# Designing a Minibinder for a DUF4280 Protein, One Mutation at a Time

The target is a DUF4280 domain-containing protein from Bacillales, and the sequence used here may be just one domain of it.

Target sequence: MQAGPIIVNDGAGGEQKSYVVAGAILSCSFGTQLNRLKIPMCHGVHLKDKAQLSIADYVPGVHIMPFGNCFSRLNPAVQNGQFDTEGLQKAPCVPQILSAWVGGKSDVLVEGEPALLSSCTNSCVFSGSIRIEDDGQELGGTSLGSSGSSNQSMMEY

The site combines a strand surface (T121 to C124, S127 to S129) with loops carrying R73, L74, Q96, L98, S99, V102, V125 and F126, plus P76 and Q79 on a helix. So it offers greasy patches, exposed backbone and one positive charge.

The binder is a helical minibinder of 78 residues.

Starting binder: DDDLERFMNNPAFQEIAKNPEDAAEAFANFFENQLLARGAGSRRGRRALRRMARRFLERYPYVRDRLEEQFGDFLDDD

Folding the sequences together gives this model.
């Protein structure tokens, strides 16, 4: 086992798959910021004290929060969007995620759906790759920039 | 249950698909997501992915060269 700095991608601890819990950190390849994976009503299954998730937890605006702005040229809002100081044309992210996460743990079910793994991927119609950067298991339970008292409130950045 | 059908019927994709190069780019990303998650090592997985690509190319034949350039080794076993 190698020790090293904490990396938001899967490099430092990501050679193994892990179960994903509420509060996980997600990325989009065309998003300007990371965001959290939320669940408004837990499945009733916990990994320790955090709600365990399944591949069915993919609904935009419910589970998968917007990634700030989008810079995909396939997004028509971006084609009409403002340019930043670096010349990058951007518009608010409105994720277009149409299906469940791919690559779940088929023999471990959470409310009848395969458990979500850190290796699962999804995609946005505008050509964004959606990845799980942190499984959420070792993240603090403290909400940042949020008014809520549940794990769902951690999705406000 | 049919991830490809949902993708192809999505109105945003249908607008993208008016431009052949954009259709190829969007599908390549969708297909790579399926390939990464399902694994190209299993015979069953490879057959499913080839069927998916074939179905897409039946509706969008103009992207064939682009997809063969990017995934050609995988698609040659059809």
């Amino acid at each position: 086992m190698q020790a090293g700095p904490i990396i938001v991608n899967d490099g430092a601890g990501g050679e193994q798959k892990s179960y994903v819990v509420a509060g996980a950190i997600l990325s989009c390849s065309f998003g300007t910021q990371l965001n959290r994976l939320k669940i408004p009503m837990c499945h009733g299954v916990h990994l320790k004290d955090k709600a365990q998730l399944s591949i069915a937890d993919y609904v935009p605006g419910v589970h998968i929060m917007p990634f700030g702005n989008c810079f995909s040229r396939l997004n028509p809002a971006v084609q009409n969007g403002q340019f930043d100081t670096e010349g990058l044309q951007k518009a608010p992210c409105v994720p277009q995620i149409l299906s469940a996460w791919v690559g779940g743990k088929s023999d471990v079910l959470v409310e009848g759906e395969p458990a979500l793994l850190s290796s699962c991927t999804n995609s946005c119609v505008f050509s964004g790759s959606i990845r799980i950067e942190d499984d959420g298991q070792e993240l603090g339970g403290t909400s940042l920039g949020s008014s809520g008292s549940s794990n769902q409130s951690m999705m406000e950045y | 249950d049919d991830d490809l059908e949902r993708f192809m019927n999505n109105p945003a994709f249908q607008e993208i698909a008016k431009n052949p190069e954009d259709a190829a780019e969007a599908f390549a990303n969708f297909f790579e997501n399926q390939l990464l998650a399902r694994g190209a090592g299993s015979r069953r997985g490879r057959r499913a992915l080839r069927r998916m690509a074939r179905r897409f190319l039946e509706r969008y034949p103009y992207v064939r060269d682009r997809l063969e350039e990017q995934f050609g080794d995988f698609l040659d076993d059809d």

At the outset, binder residues D22 and E25 form salt bridges with target R73, I16 packs against L74 and F126, and N29 and N33 hydrogen-bond along the strands. Structures and binding outcomes alike are computed, not measured in a lab. Each candidate is compared with the reference, the best design so far.

## I16N + N29Q

Q: If I16N + N29Q were the only difference from the reference, would binding remain the same?

A: No, it is predicted to decrease greatly, so the reference stays. I16 (helix 2) packs on target L74 and F126; N29 (helix 3) hydrogen-bonds to S129 and the backbone of S127 and G128. The candidate has no reliable modelled pose, so its new contacts are unknown. Polar N16 probably suits that greasy pocket poorly, but the pair can't be untangled.

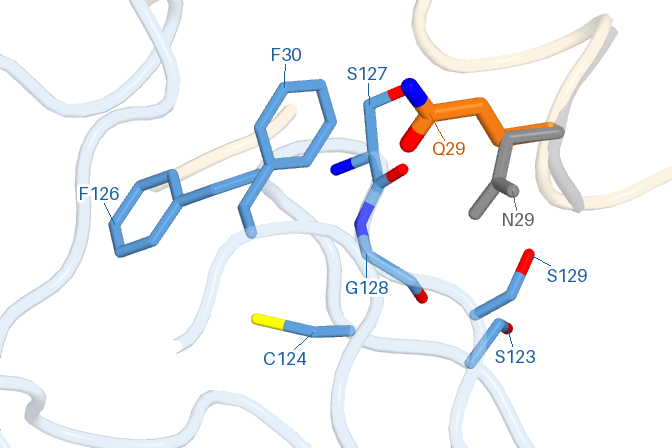
N29Q near target S127, G128 and S129, laid onto the earlier design's pose; old side chain gray, new one orange, target residues blue. The close-ups each come from a single predicted structure, whose polar contacts are dashed; only those that persist from model to model count as bonds in the text.

## N33H

Q: Give a verdict on N33H: tighter, looser, or same binding?

A: Tighter, by prediction, and H33 joins the reference. On helix 3, N33 hydrogen-bonds with T121 and the backbone of N122. H33 gives those up but keeps packing on N122 and S123 and adds V102. Its larger ring may simply cover more surface. Elsewhere, binder F7 now packs on V125 and N10 hydrogen-bonds to Q96, while N29 loses its bonds to the S127 and G128 backbone.

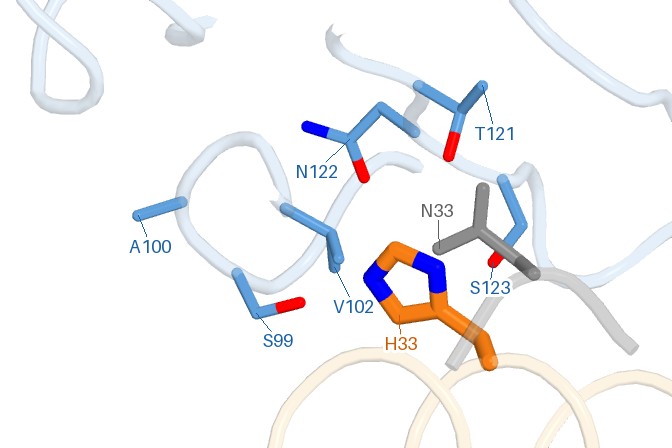
N33H beside target V102, T121, N122 and S123.

## F13M + E25V

Q: Would F13M + E25V disrupt binding to the target?

A: Yes, binding is predicted to be badly disrupted, and neither mutation is kept. E25, on helix 3, pairs with target R73 and packs on L74; V25 keeps only the packing, since an uncharged side chain can't form a salt bridge. On helix 2, residue 13 grazes V125 before and after. The lost charge pair is a plausible cause, but F13M may contribute.

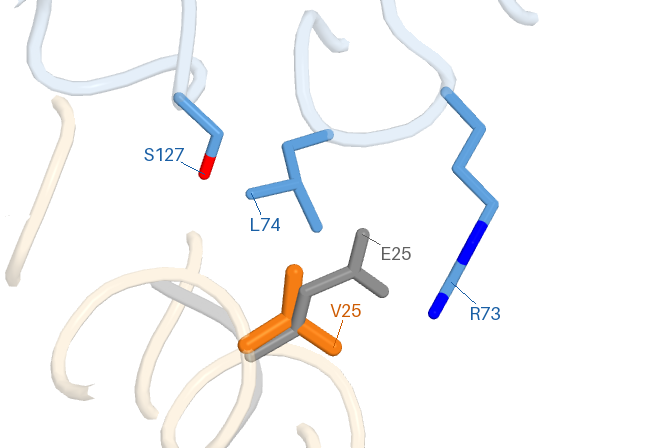
E25V near target R73, L74 and S127.

## A12N + H33I

Q: Thinking about A12N + H33I for the binder. Worth it?

A: Probably not; binding is predicted to fall sharply, and the reference is unchanged. A12 (helix 2) packs on target Q96 and F126, and H33 on V102, N122 and S123. No trustworthy pose emerges for the candidate. N12 puts a polar group against F126, while I33 takes one away beside the strands; either could hurt.

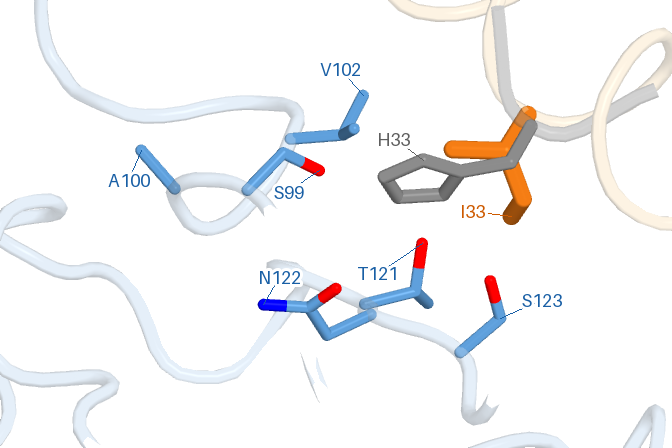
H33I beside target V102, T121, N122 and S123.

## D3V + D22Y

Q: I only have budget for variants that improve binding. Does D3V + D22Y qualify?

A: It qualifies; predicted binding goes up, and both mutations are carried forward. D22, on helix 3, gives up its salt bridge with target R73, but Y22 still packs on L74, and E25 still pairs with R73. On helix 1, V3 lightly touches L98 as well as S99. Swapping charge for greasier surface probably suits L74 and L98, though the two mutations' shares are unknown.

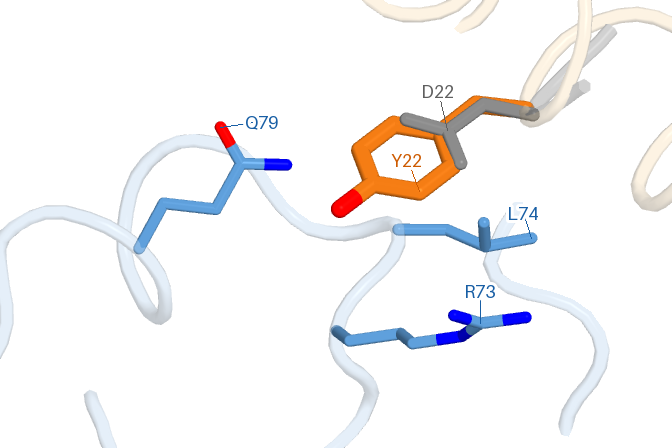
D22Y near target R73, L74 and Q79.

## N29H + A53L

Q: If N29H + A53L were the only difference from the reference, would binding remain the same?

A: No, it is predicted to increase, and both mutations enter the reference. On helix 3, N29 only packs on target S127; H29 also reaches S129 and hydrogen-bonds to the backbone of S127 and G128. Nearby, H33 gains hydrogen bonds to T121. Histidine offers both a ring and polar groups, which may suit this strand. Residue 53, on helix 4, has no steady target contact, so its share is unclear.

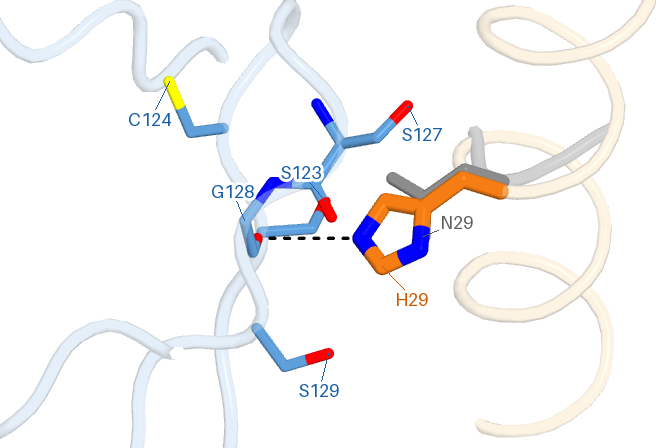
N29H near target S123, S127, G128 and S129.

## G41E + D78Q

Q: Give a verdict on G41E + D78Q: tighter, looser, or same binding?

A: Same, by prediction, so neither mutation is adopted. Both positions lie in binder loops without steady target contact, before or after. N10 loses its packing on target L98, yet the predicted outcome hardly moves.

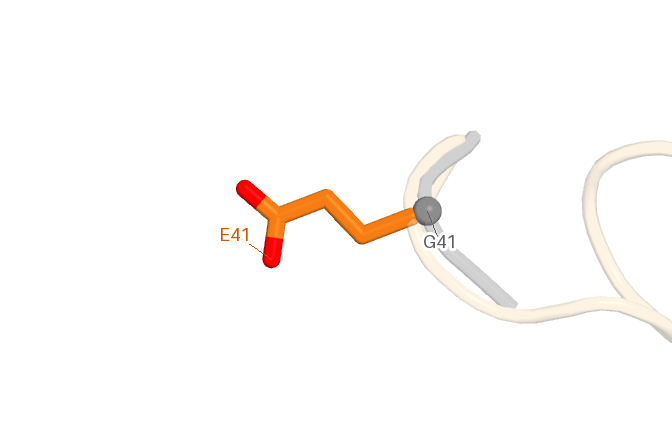
G41E, with no target residue close enough to draw.

## R38K + E69A

Q: Would R38K + E69A disrupt binding to the target?

A: No, predicted binding looks undisturbed, and the reference stands. R38 (helix 3) and E69 (helix 5) both sit away from the target, as do their replacements. R38K also preserves the positive charge.

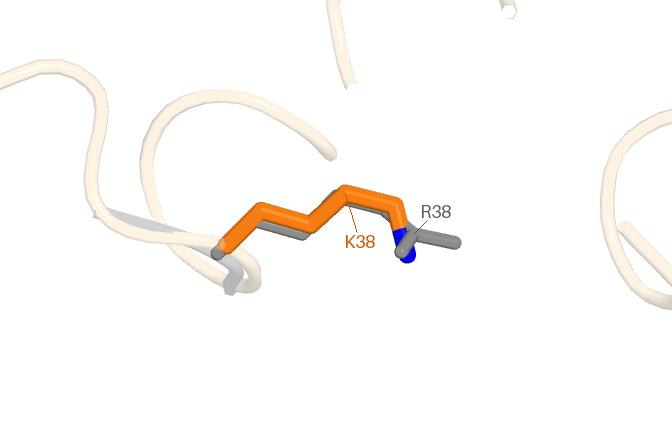
R38K, with no target residue close enough to draw.

## G41E + L75F

Q: Thinking about G41E + L75F for the binder. Worth it?

A: Not for binding; no real change is predicted, and the reference is kept. The loop residue 41 and residue 75 on helix 5 make no steady target contact in either version. H29 picks up packing on target S123, without a visible benefit.

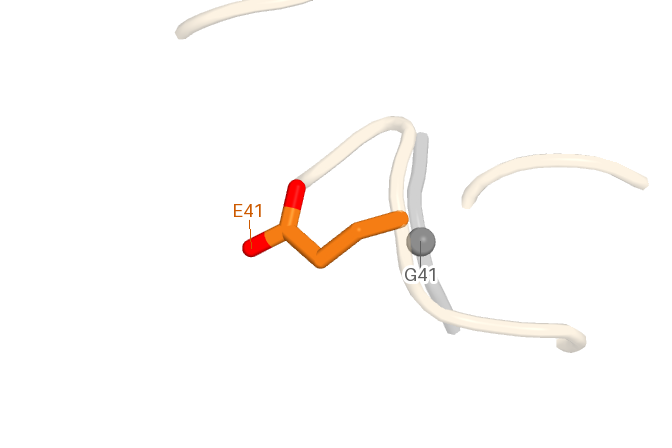
G41E, again with no target residue close enough to draw.

## R6E + E15L

Q: I only have budget for variants that improve binding. Does R6E + E15L qualify?

A: It doesn't; predicted binding goes down, and the reference holds. On helix 1, R6 hydrogen-bonds to the backbone of target L98, while E6 merely grazes that residue. On helix 2, L15 packs on P76 just as E15 does. The lost hydrogen bond, with its reversal of charge, is the likelier culprit, but the pair doesn't prove it.

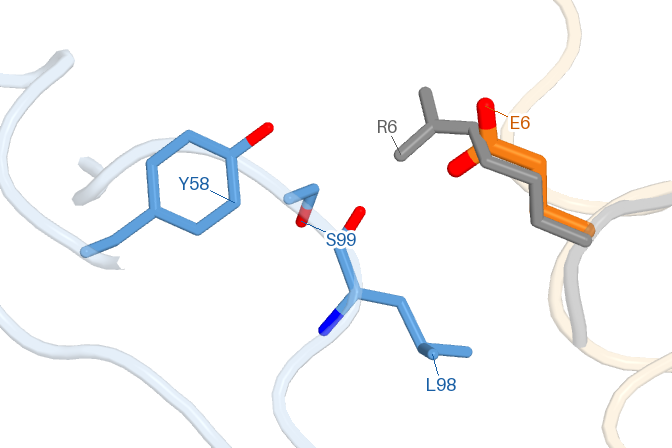
R6E near target Y58, L98 and S99.

## E32R + D78Q

Q: If E32R + D78Q were the only difference from the reference, would binding remain the same?

A: Yes, it is predicted to remain about the same, and the reference carries on as it was. E32 is on helix 3 and D78 at the chain's end; neither has steady target contact, before or after. Even reversing a charge at 32 makes little predicted difference here.

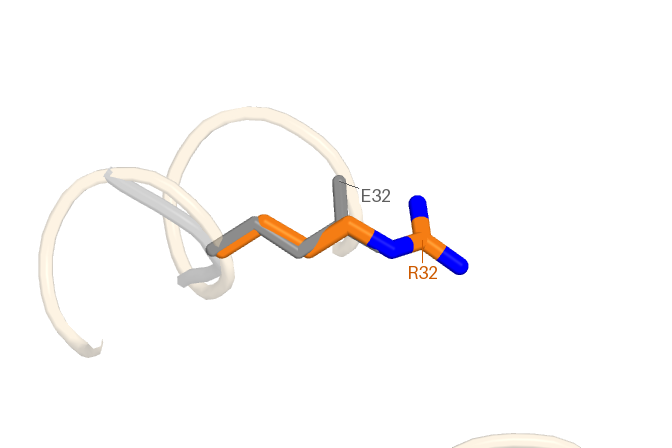
E32R, with no target residue close enough to draw.

## I16N + E25I

Q: Give a verdict on I16N + E25I: tighter, looser, or same binding?

A: Looser, by a wide predicted margin, so both mutations are dropped. I16 packs on target L74 and F126; E25 pairs with R73 and packs on L74. The candidate's pose can't be trusted. The swaps put a polar group where grease is wanted and remove the charge facing R73, but their effects can't be separated.

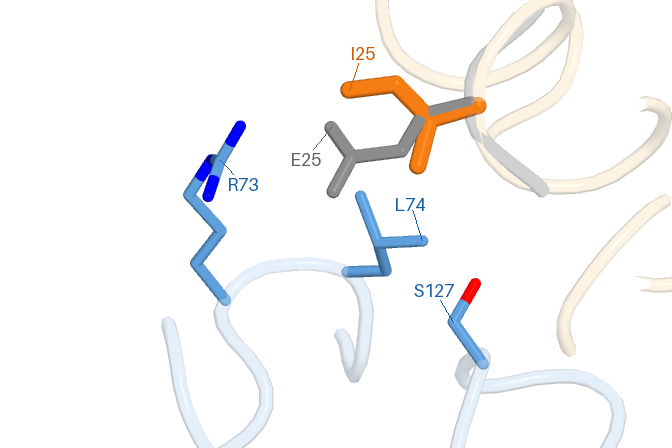
E25I near target R73, L74 and S127, laid onto the earlier design's pose.

## R6Y + A37K

Q: Would R6Y + A37K disrupt binding to the target?

A: Yes, severe disruption is predicted, and the reference remains. Y6 loses R6's hydrogen bond to the L98 backbone and only brushes that residue. On helix 3, K37 still packs on target V102, though a charged side chain is probably a poor partner for valine. I16 gains packing on V125, which doesn't rescue the candidate.

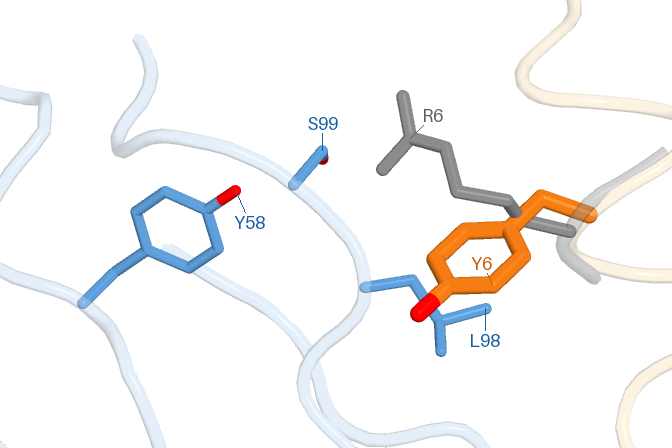
R6Y near target Y58, L98 and S99.

## F7D + A26S

Q: Thinking about F7D + A26S for the binder. Worth it?

A: Probably not; a large drop in binding is predicted, and neither mutation is kept. F7, on helix 1, packs on target L98 and V125, while A26, on helix 3, lightly touches L74, V125 and S127. The candidate yields no dependable pose. A charged D7 facing greasy residues is a likely problem, although A26S came along too.

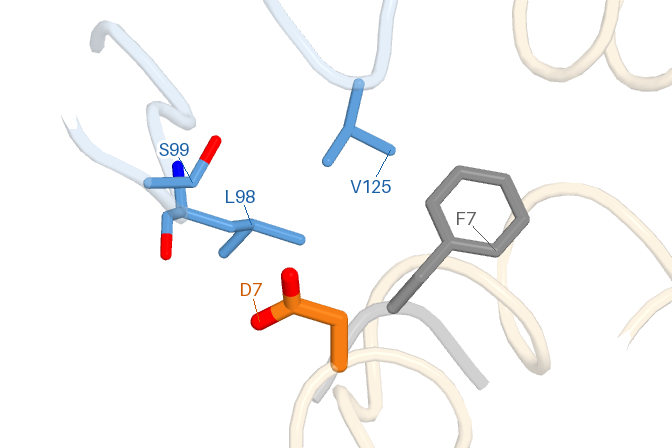
F7D near target L98, S99 and V125, laid onto the earlier design's pose.

## E25Q + H29Q

Q: I only have budget for variants that improve binding. Does E25Q + H29Q qualify?

A: It doesn't; binding is predicted to go down, and the reference is retained. Q25 still packs on target L74 but, being neutral, loses the salt bridge with R73. Q29 keeps a hydrogen bond to the S127 backbone and gains one to S129, but loses the one to G128. H33 trades its T121 bonds for S99 and N122. Which mutation costs more is unresolved.

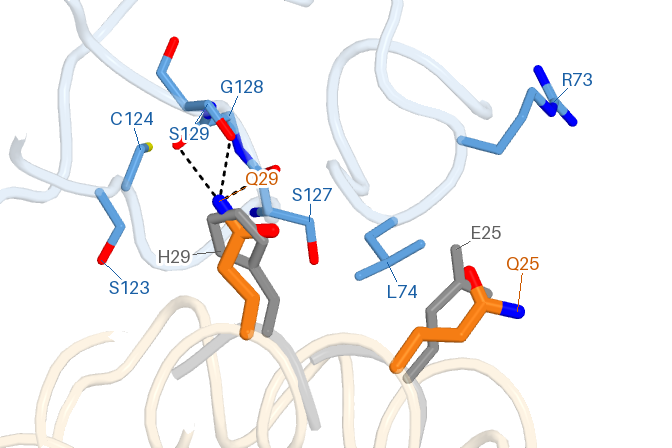
E25Q and H29Q near target R73, L74, S127, G128 and S129.

## F13I

Q: If F13I were the only difference from the reference, would binding remain the same?

A: No, it is predicted to decrease greatly, and F13 stays. Oddly, I13 packs on target V125 more firmly than F13, which only grazes it. Other contacts shuffle: N10 loses L98 and A12 loses Q96, while I16 gains P76. The contacts don't clearly explain so large a fall.

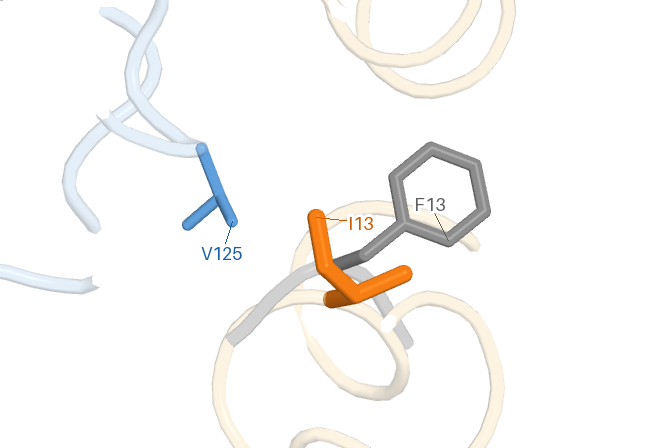
F13I near target V125.

## R6F

Q: Give a verdict on R6F: tighter, looser, or same binding?

A: Looser, by prediction, so R6 stays. This mutation stands alone, so the drop belongs to it. F6 only skims target L98, whereas R6 hydrogen-bonds to that residue's backbone. A phenylalanine side chain has no polar group to replace that bond, which probably matters.

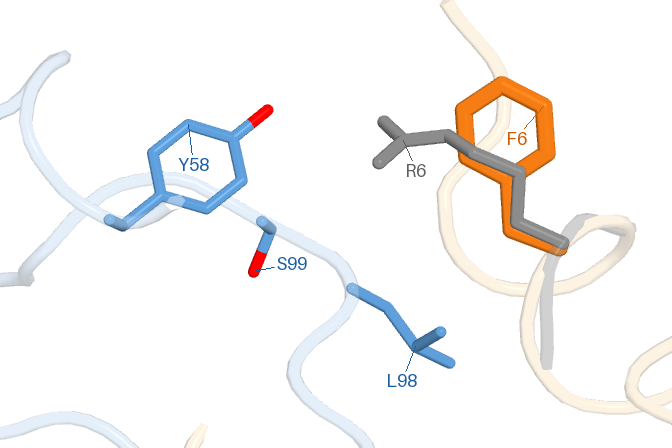
R6F near target Y58, L98 and S99.

## F7A + N10H

Q: Would F7A + N10H disrupt binding to the target?

A: Yes, binding is predicted to be strongly disrupted, and the reference is unchanged. The smaller A7 loses target V125 and barely meets L98. In the neighbouring loop, H10 keeps the hydrogen bond to Q96 and packs on both Q96 and L98. Binder F30 also reaches L98. Lost bulk at 7 is the likelier cause, but N10H isn't cleared.

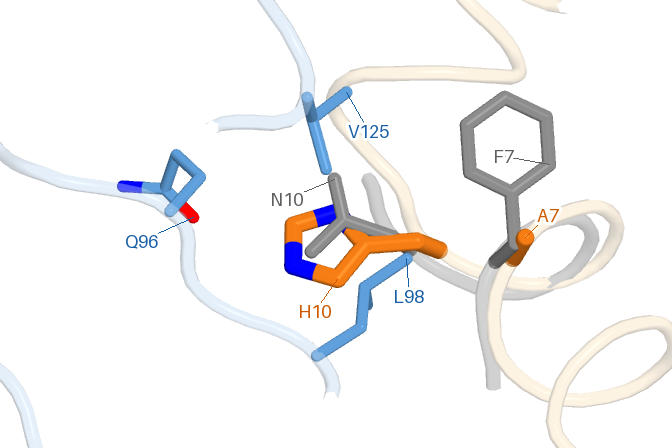
F7A and N10H near target Q96, L98 and V125.

## The final design

The best design carries D3V, D22Y, N29H, N33H and A53L, and is predicted to bind far better than the start.

Final binder: DDVLERFMNNPAFQEIAKNPEYAAEAFAHFFEHQLLARGAGSRRGRRALRRMLRRFLERYPYVRDRLEEQFGDFLDDD

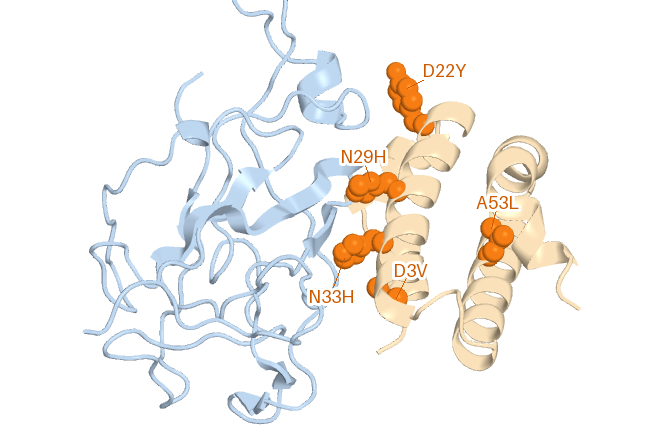
The whole final complex, target pale blue and binder pale orange, with side chains that differ from the start as orange spheres.

## What this target wants from a binder

The predictions favor a greasy helical face with well-placed polar contacts. F7 should stay large and nonpolar against target L98 and V125, and I16 nonpolar against L74 and F126; their replacements fail only in pairs, so that advice is tentative. F13 looks worth keeping: isoleucine alone is costly, for reasons the contacts don't show.

R6 is best left as arginine, bonded to the L98 backbone. Glutamate, tyrosine and phenylalanine all come with losses, and phenylalanine does so alone. E25 likely needs its negative charge for R73, since valine, isoleucine and glutamine all appear in losing pairs.

Along the strands, histidine is favored at 33, where it wins by itself, and probably at 29, where it arrives with A53L. Tyrosine at 22 looks good beside L74, though it comes with D3V.

Avoid putting polar or charged groups against the greasy patches, or giving up the R73 and L98 backbone contacts. Changes at 32, 38, 41, 69, 75 and 78, away from the target, leave predicted binding about level, so they are poor places to look for gains.